Designing a minibinder for the chaperone NapD

Our starting design is an 85-residue minibinder that lays its third strand alongside a strand of NapD, a chaperone from Pseudomonadota. Every structure and every change in binding described here is computed, with nothing measured in the lab.

The target: MSDKGHHHSGKTDGGNPRMSICSLVVYSKPEKVPAVSKQISAMEGVEINADSGDGRLVVSIDHPDRSHCSKMIMDMSAMKGVINTSLIYEYYE

The starting binder: GKISIRPVLKENHIIIYIDITTEKGRELRFKAETYFSEEAPISDEEKKEYLEILSEAFREVVEESEDGTPKELMIAFKEMAMKLQ

The predicted pose of the binder on its target:
């Protein structure tokens, strides 16, 4: 036997490392952005991708647990200085 | 093309459903969720006004990107959200 396996390696076996990736806009009072940014950066699996300079932060959450994104969104909306958070995504029925 | 914007008011957030039928008959569906801070609560009347403003803004994005791909529309929606909020 020149080949020890009988299966082709044509499919990926890796998980989707971005399975729970969420992208949000966190809107804060401009003077509170430094404190909000610090709190967001301390969250597990969370990264700030852009800062508008007028109170808006583009934030991504990358975590294997789907419920983690939901909790993080709510935690961000509850931070002092945050006015709202917005999440936009495509869906299928 | 056809555009349907359906705002839904929830207890602690709002949802806007964006359904598009392109001129080629393709159906695209997007959802936008906004969570408001309890630190500075807003009235139901204010939430409805915000829904109206957002709904109009989303409609404008779709009209300007009429035959855009789902990826192109998502980029445009996020850019609009960065300007409004």
């Amino acid at each position: 036997m020149s080949d020890k396996g009988h299966h082709h390696s044509g499919k990926t076996d890796g998980g989707n490392p971005r399975m729970s990736i969420c992208s949000l806009v966190v809107y804060s009072k401009p003077e509170k952005v430094p404190a909000v940014s610090k709190q967001i950066s301390a969250m597990e699996g969370v990264e700030i991708n852009a800062d508008s300079g007028d109170g808006r932060l583009v934030v991504s959450i990358d975590h294997p647990d789907r419920s983690h994104c939901s909790k993080m969104i709510m935690d961000m909306s509850a931070m002092k200085g945050v006015i709202n958070t917005s999440l936009i995504y495509e869906y299928y029925e | 093309g056809k555009i349907s914007i359906r705002p839904v008011l929830k207890e602690n957030h709002i949802i806007i459903y964006i359904d598009i039928t392109t001129e080629k008959g393709r159906e695209l569906r997007f959802k936008a969720e906004t969570y408001f801070s309890e630190e500075a609560p807003i009235s139901d009347e204010e939430k409805k006004e915000y829904l109206e403003i957002l709904s109009e803004a989303f409609r404008e994005v779709v009209e300007e990107s009429e035959d855009g791909t789902p990826k192109e529309l998502m980029i445009a929606f996020k850019e609009m959200a960065m300007k409004l909020q």

Binder residues Arg29, Lys31, Glu33, Tyr35 and Ser37 form a ladder of backbone hydrogen bonds with target Tyr91, Tyr89, Leu87, Thr85 and Ile83, respectively. Both binder helices touch target Ile88, and the binder's far end reaches target Val25 and Arg56. Each step makes replacements in the current lead, the best binder so far, and is compared with it.

Q: Is K83R a gain-of-affinity replacement?

A: No, predicted affinity is about the same. Binder Lys83, in the second helix, bonds to target Arg56 through its backbone. Arginine makes no lasting contact, and binder Gln85 also loses its bond to Arg56, while binder Lys78 picks up target Ser23. The starting design remains the lead.

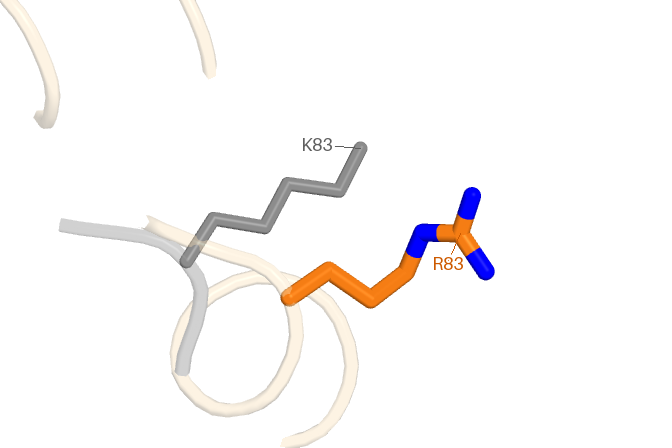
K83R, with the old side chain gray and the new one orange; target residues, blue in other close-ups, are too distant to appear. The close-ups each come from a single predicted structure, whose polar contacts are dashed; the text goes by what most predictions agree on, which may be fewer bonds.

Q: After F36W, does the binder bind more or less avidly?

A: Apparently neither; modelled binding looks unchanged. On the pairing strand, binder Phe36 rests against target Asn84. Tryptophan's larger ring also reaches target Ile83, but brings no evident benefit and is not kept.

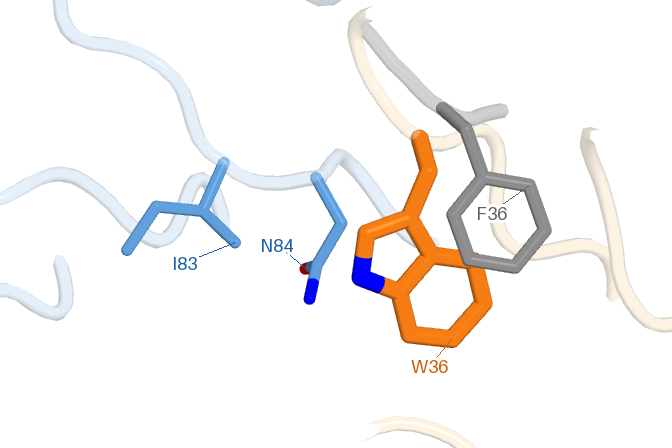
F36W beside target Ile83 and Asn84.

Q: Would R29F+M82D make the binder better?

A: Probably not; the prediction is far worse, with no reliable placement on the target. Phenylalanine cannot keep binder Arg29's salt bridge to target Glu93. In the second helix, aspartate puts a charge where binder Met82 nestled among target Val25, Ser52, Arg56 and Val58. Either change could be responsible.

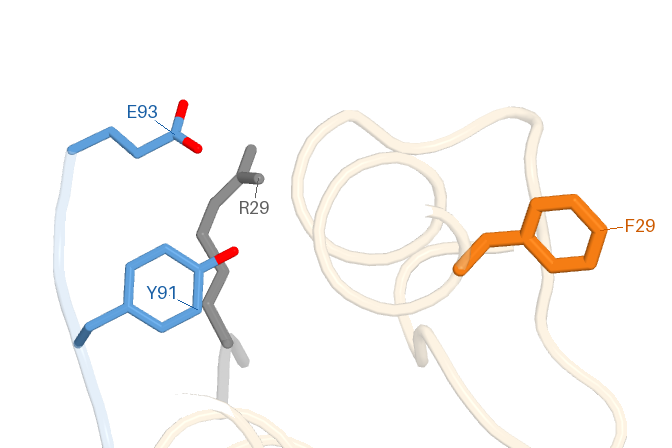
R29F, overlaid on the earlier pose, with target Tyr91 and Glu93.

Q: Does F36V+L84I compromise recognition of the target?

A: Yes, predicted recognition suffers. Valine offers target Asn84 less surface than phenylalanine did, while binder Leu84, in the tail, held target Arg56 through its backbone. The new arrangement is uncertain, so the contacts do not settle the cause.

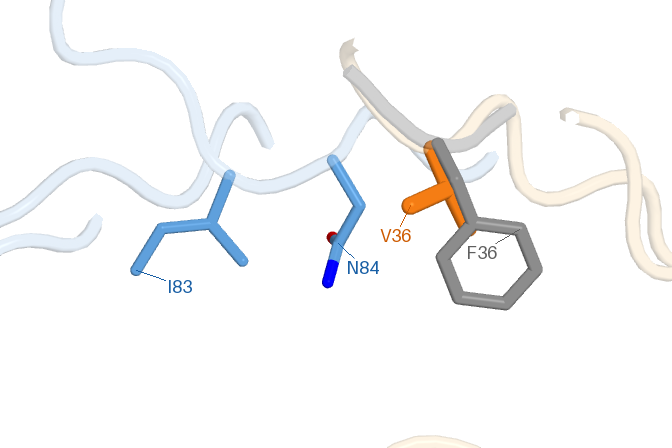
F36V near target Ile83 and Asn84.

Q: What is the call on F77L+K83H: keep, cut, or indifferent?

A: Indifferent; computed binding is flat, and the lead stands. These second-helix positions give up their contacts with target Ile88 and Arg56, respectively. Binder Tyr35 also leaves target Met74, while binder Gln85 settles against Arg56. The lost contacts seem dispensable here.

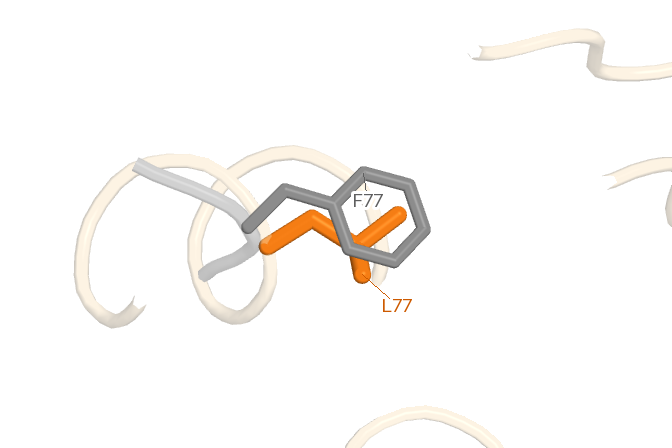
F77L, with the old binder overlaid on the new pose and no target residue near enough to draw.

Q: If we make R29I+E39H, do we lose affinity?

A: Yes, predicted affinity falls sharply, and no dependable complex emerges. Binder Glu39, in a loop, had touched target Lys80 and bonded to the backbone of target Gly81. Binder Arg29's salt bridge is again removed, which suggests it matters, though neither step isolates it.

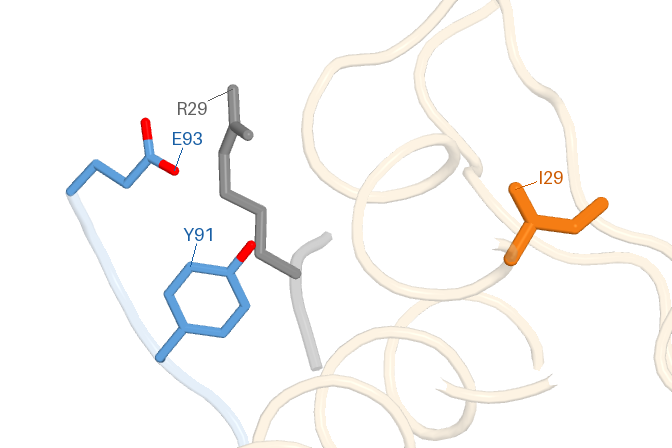
R29I, overlaid on the earlier pose, with target Tyr91 and Glu93.

Q: Is F30S+Q85N a gain-of-affinity pair?

A: No, it greatly reduces predicted affinity. Serine removes the ring that binder Phe30, on the pairing strand, laid against target Glu90. Asparagine shortens the binder's last residue, which met target Tyr27 and Arg56. Lost packing is plausible, but the new model is too uncertain to confirm it.

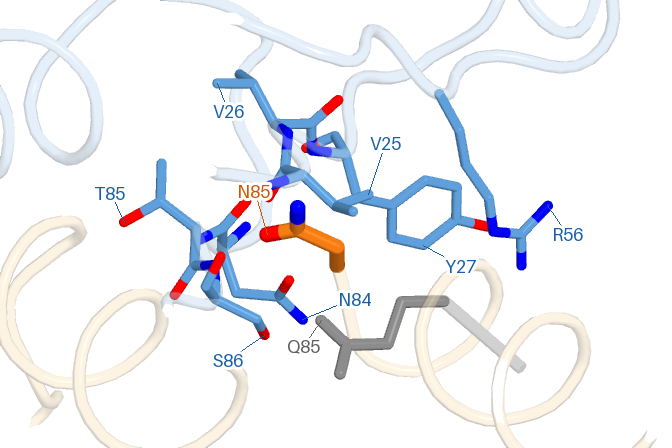
Q85N, overlaid on the earlier pose, with target residues including Val25, Tyr27 and Arg56.

Q: After K31Y+F36Q, does the binder bind more or less avidly?

A: Much less avidly, the prediction suggests, and its position is in doubt. Binder Lys31 lay against target Tyr89 and Tyr91, hydrogen bonding to the former. Another bulky ring may crowd those tyrosines, while glutamine removes the aromatic surface beside target Asn84.

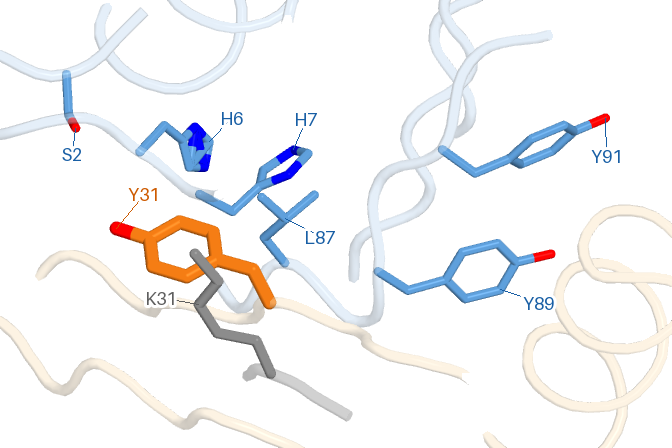
K31Y with target residues including Leu87, Tyr89 and Tyr91.

Q: Would A32L+T34E make the binder better?

A: Probably not; it looks worse in the model, which finds no convincing fit. Binder Ala32 only grazed target Leu87 and Ile88, and leucine may be too large there. Further along the strand, glutamate may not reproduce binder Thr34's hydrogen bond to target Ser86 or its contact with target Asn84.

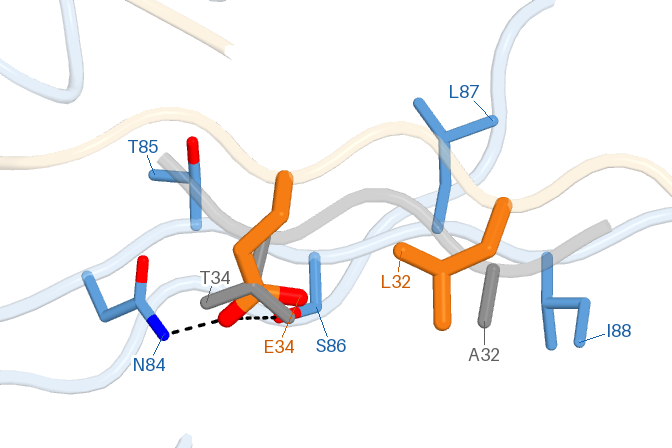
A32L+T34E along target Asn84 through Ile88.

Q: Does F30W+K31N compromise recognition?

A: Yes, computed recognition is compromised. Tryptophan enlarges the ring beside target Glu90, and asparagine lacks the long carbon chain that lysine laid against target Tyr89 and Tyr91. Without a trustworthy structure, both remain suspects.

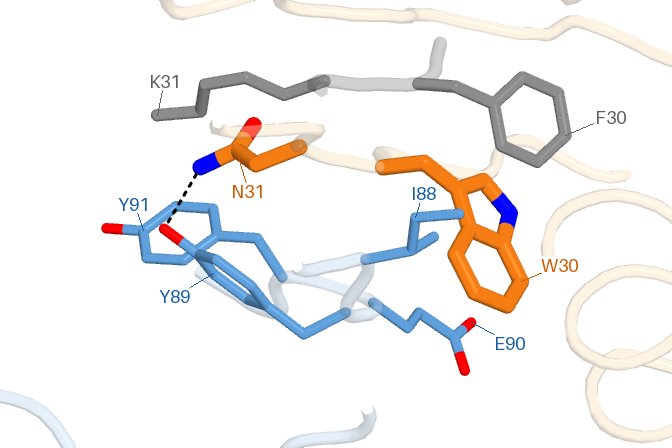
F30W+K31N opposite target Ile88 through Tyr91.

Q: Give me a call on F30I+F36V: keep, cut, or indifferent?

A: Cut; predicted binding worsens greatly, leaving the complex unresolved. The rings that met target Glu90 and Asn84 both become smaller, branched side chains. Such residues generally suit strands, but that apparently cannot make up for the missing surface.

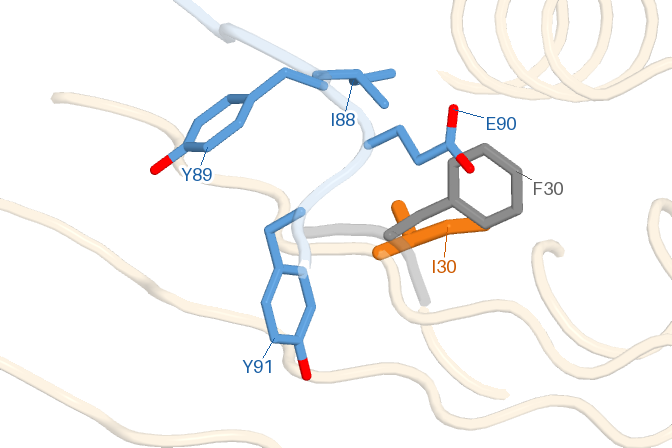
F30I, overlaid on the earlier pose, with target Ile88 through Tyr91.

Q: If we make E33L, do we lose affinity?

A: No, predicted affinity holds about level. Binder Leu33 keeps the backbone bond to target Leu87 and trades glutamate's hydrogen bond to target Tyr89 for nonpolar contact with it. Binder Gln85 loses its bond to target Arg56. Position 33 seems not to need a charge, but we stay with the starting design.

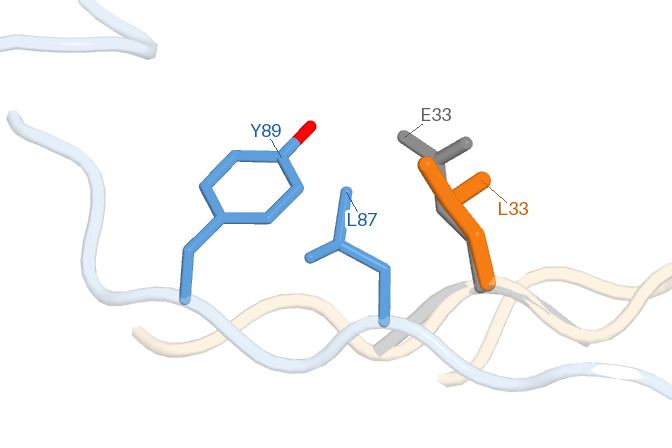
E33L beside target Leu87 and Tyr89.

Q: Is S37D+F58R a gain-of-affinity pair?

A: No, computed affinity drops steeply, and the binder cannot be placed with confidence. Binder Ser37, just past the strand, bonded to the backbone of target Val82, where carbonyl oxygens might repel aspartate. In the first helix, arginine brings charge where binder Phe58 covered the hydrophobic target Ile88. Either could do the damage.

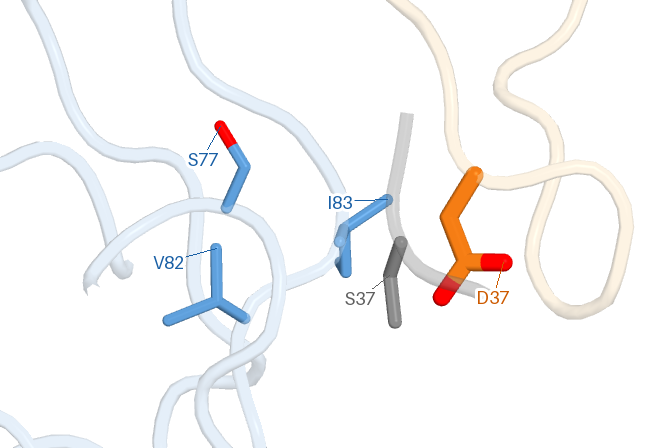
S37D near target Ser77, Val82 and Ile83.

Q: After K31A+E33V, does the binder bind more or less avidly?

A: More avidly, by prediction, and this becomes the current lead. Both side-chain hydrogen bonds to target Tyr89 disappear, yet the backbone ladder survives and binder Ala31 still touches target Tyr89 and Tyr91. Binder Ala32 and Lys78 now meet target Ile88, while binder Leu84 releases target Arg56. Compact, uncharged side chains may let the strands fit more snugly, though neither replacement can claim the credit alone.

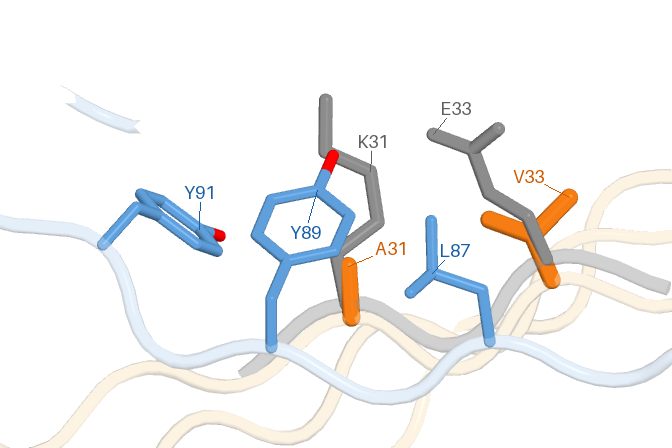
K31A+E33V facing target Leu87, Tyr89 and Tyr91.

Q: Would A81L make the binder better?

A: Probably, yes; modelled binding improves, and we carry it forward. Binder Ala81, in the second helix, had no consistent partner. Leucine reaches target Val25 and Ile88, presumably filling space over this hydrophobic patch. That seems to outweigh the losses: binder Ala32 and Lys78 leave Ile88, and binder Met82 drops its backbone bond to target Arg56.

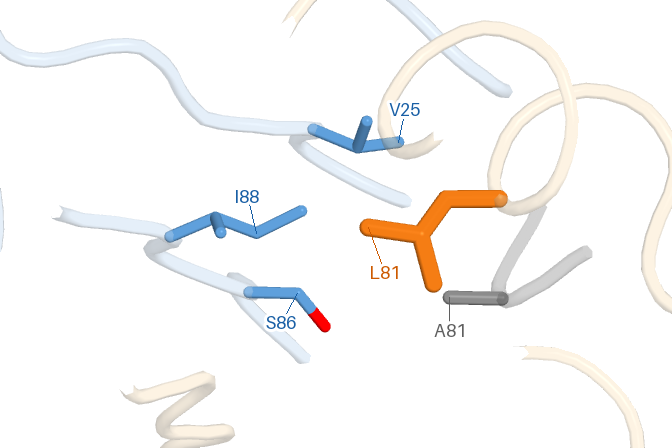
A81L with target Val25, Ser86 and Ile88.

Q: Does Y17L+F30Q compromise recognition?

A: Yes, predicted recognition is badly compromised, so the current lead stays. Binder Tyr17, on the second strand, leaned on target Tyr91, and binder Phe30 on target Glu90. Losing these rings may undermine that end of the interface, although the new geometry is unreliable.

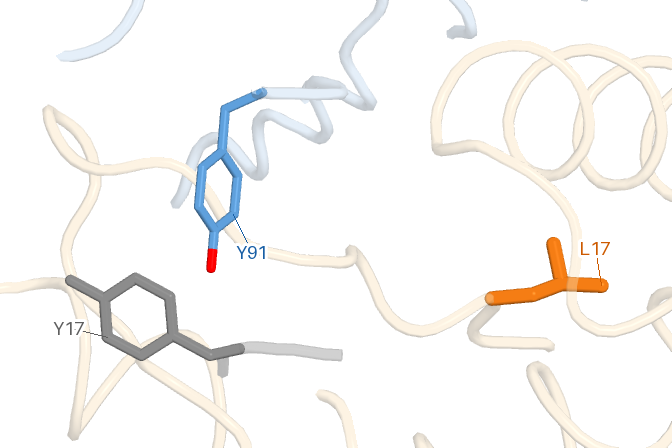
Y17L, overlaid on the earlier pose, with target Tyr91.

Q: And the call on A32S+S37N: keep, cut, or indifferent?

A: Keep; predicted binding improves. Binder Ser32 adds a hydrogen bond to the backbone of target Leu87. Binder Asn37 retains the pairing with target Ile83, bonds to the backbones of target Ser77, Met79 and Val82, and touches target Ser77 and Ala78. Unlike aspartate, its amide can donate hydrogen bonds, which may suit this site. Binder Tyr35 gains target Leu87 as binder Leu81 leaves target Ile88. Either replacement, or both, could explain the gain.

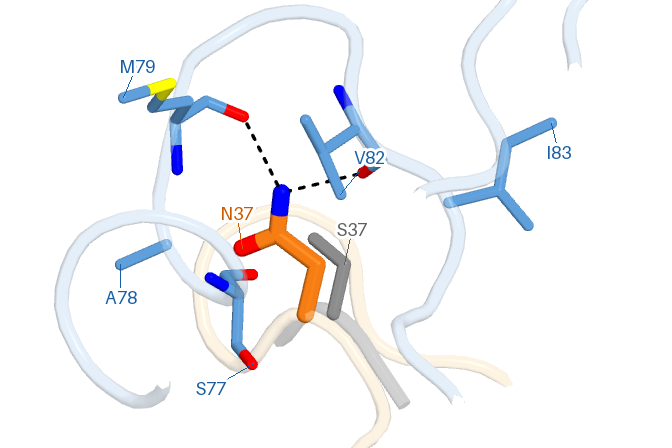
S37N among target Ser77, Ala78, Met79, Val82 and Ile83.

The best design carries K31A+A32S+E33V+S37N+A81L. It is predicted to bind far better than the start, with a confidently modelled interface.

Its sequence: GKISIRPVLKENHIIIYIDITTEKGRELRFASVTYFNEEAPISDEEKKEYLEILSEAFREVVEESEDGTPKELMIAFKEMLMKLQ

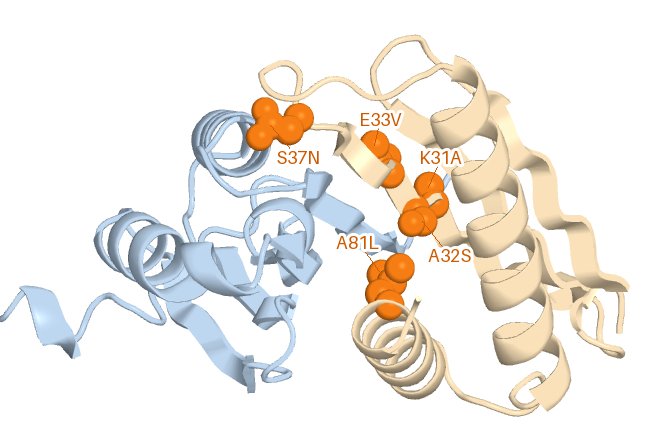
The final complex, with the target pale blue, the binder pale orange and the changed side chains as orange spheres.

For NapD, the predictions favor a binder that pairs its backbone with the target strand from Ile83 to Tyr91. Along that binder stretch, they favor compact nonpolar side chains at 31 and 33, and neutral hydrogen bond donors at 32 and 37, each tested as a pair. Binder Thr34 supplies a hydroxyl for target Ser86, and binder Tyr35 a ring for target Ile73, Met74 and Leu87. From the helices, hydrophobic side chains fit best: binder Leu81 and Met82 over target Val25, and binder Phe58, Met74 and Phe77 around target Ile88, though the last appears replaceable.

The predictions also favor retaining binder Tyr17, Arg29 and Phe30 opposite target Tyr91, Glu93 and Glu90. They argue against bulk at binder positions 31 and 32, smaller side chains at 36, and charge at 34, 37, 58 or 82. All these warnings come from paired replacements, so the blame at any single position remains an inference.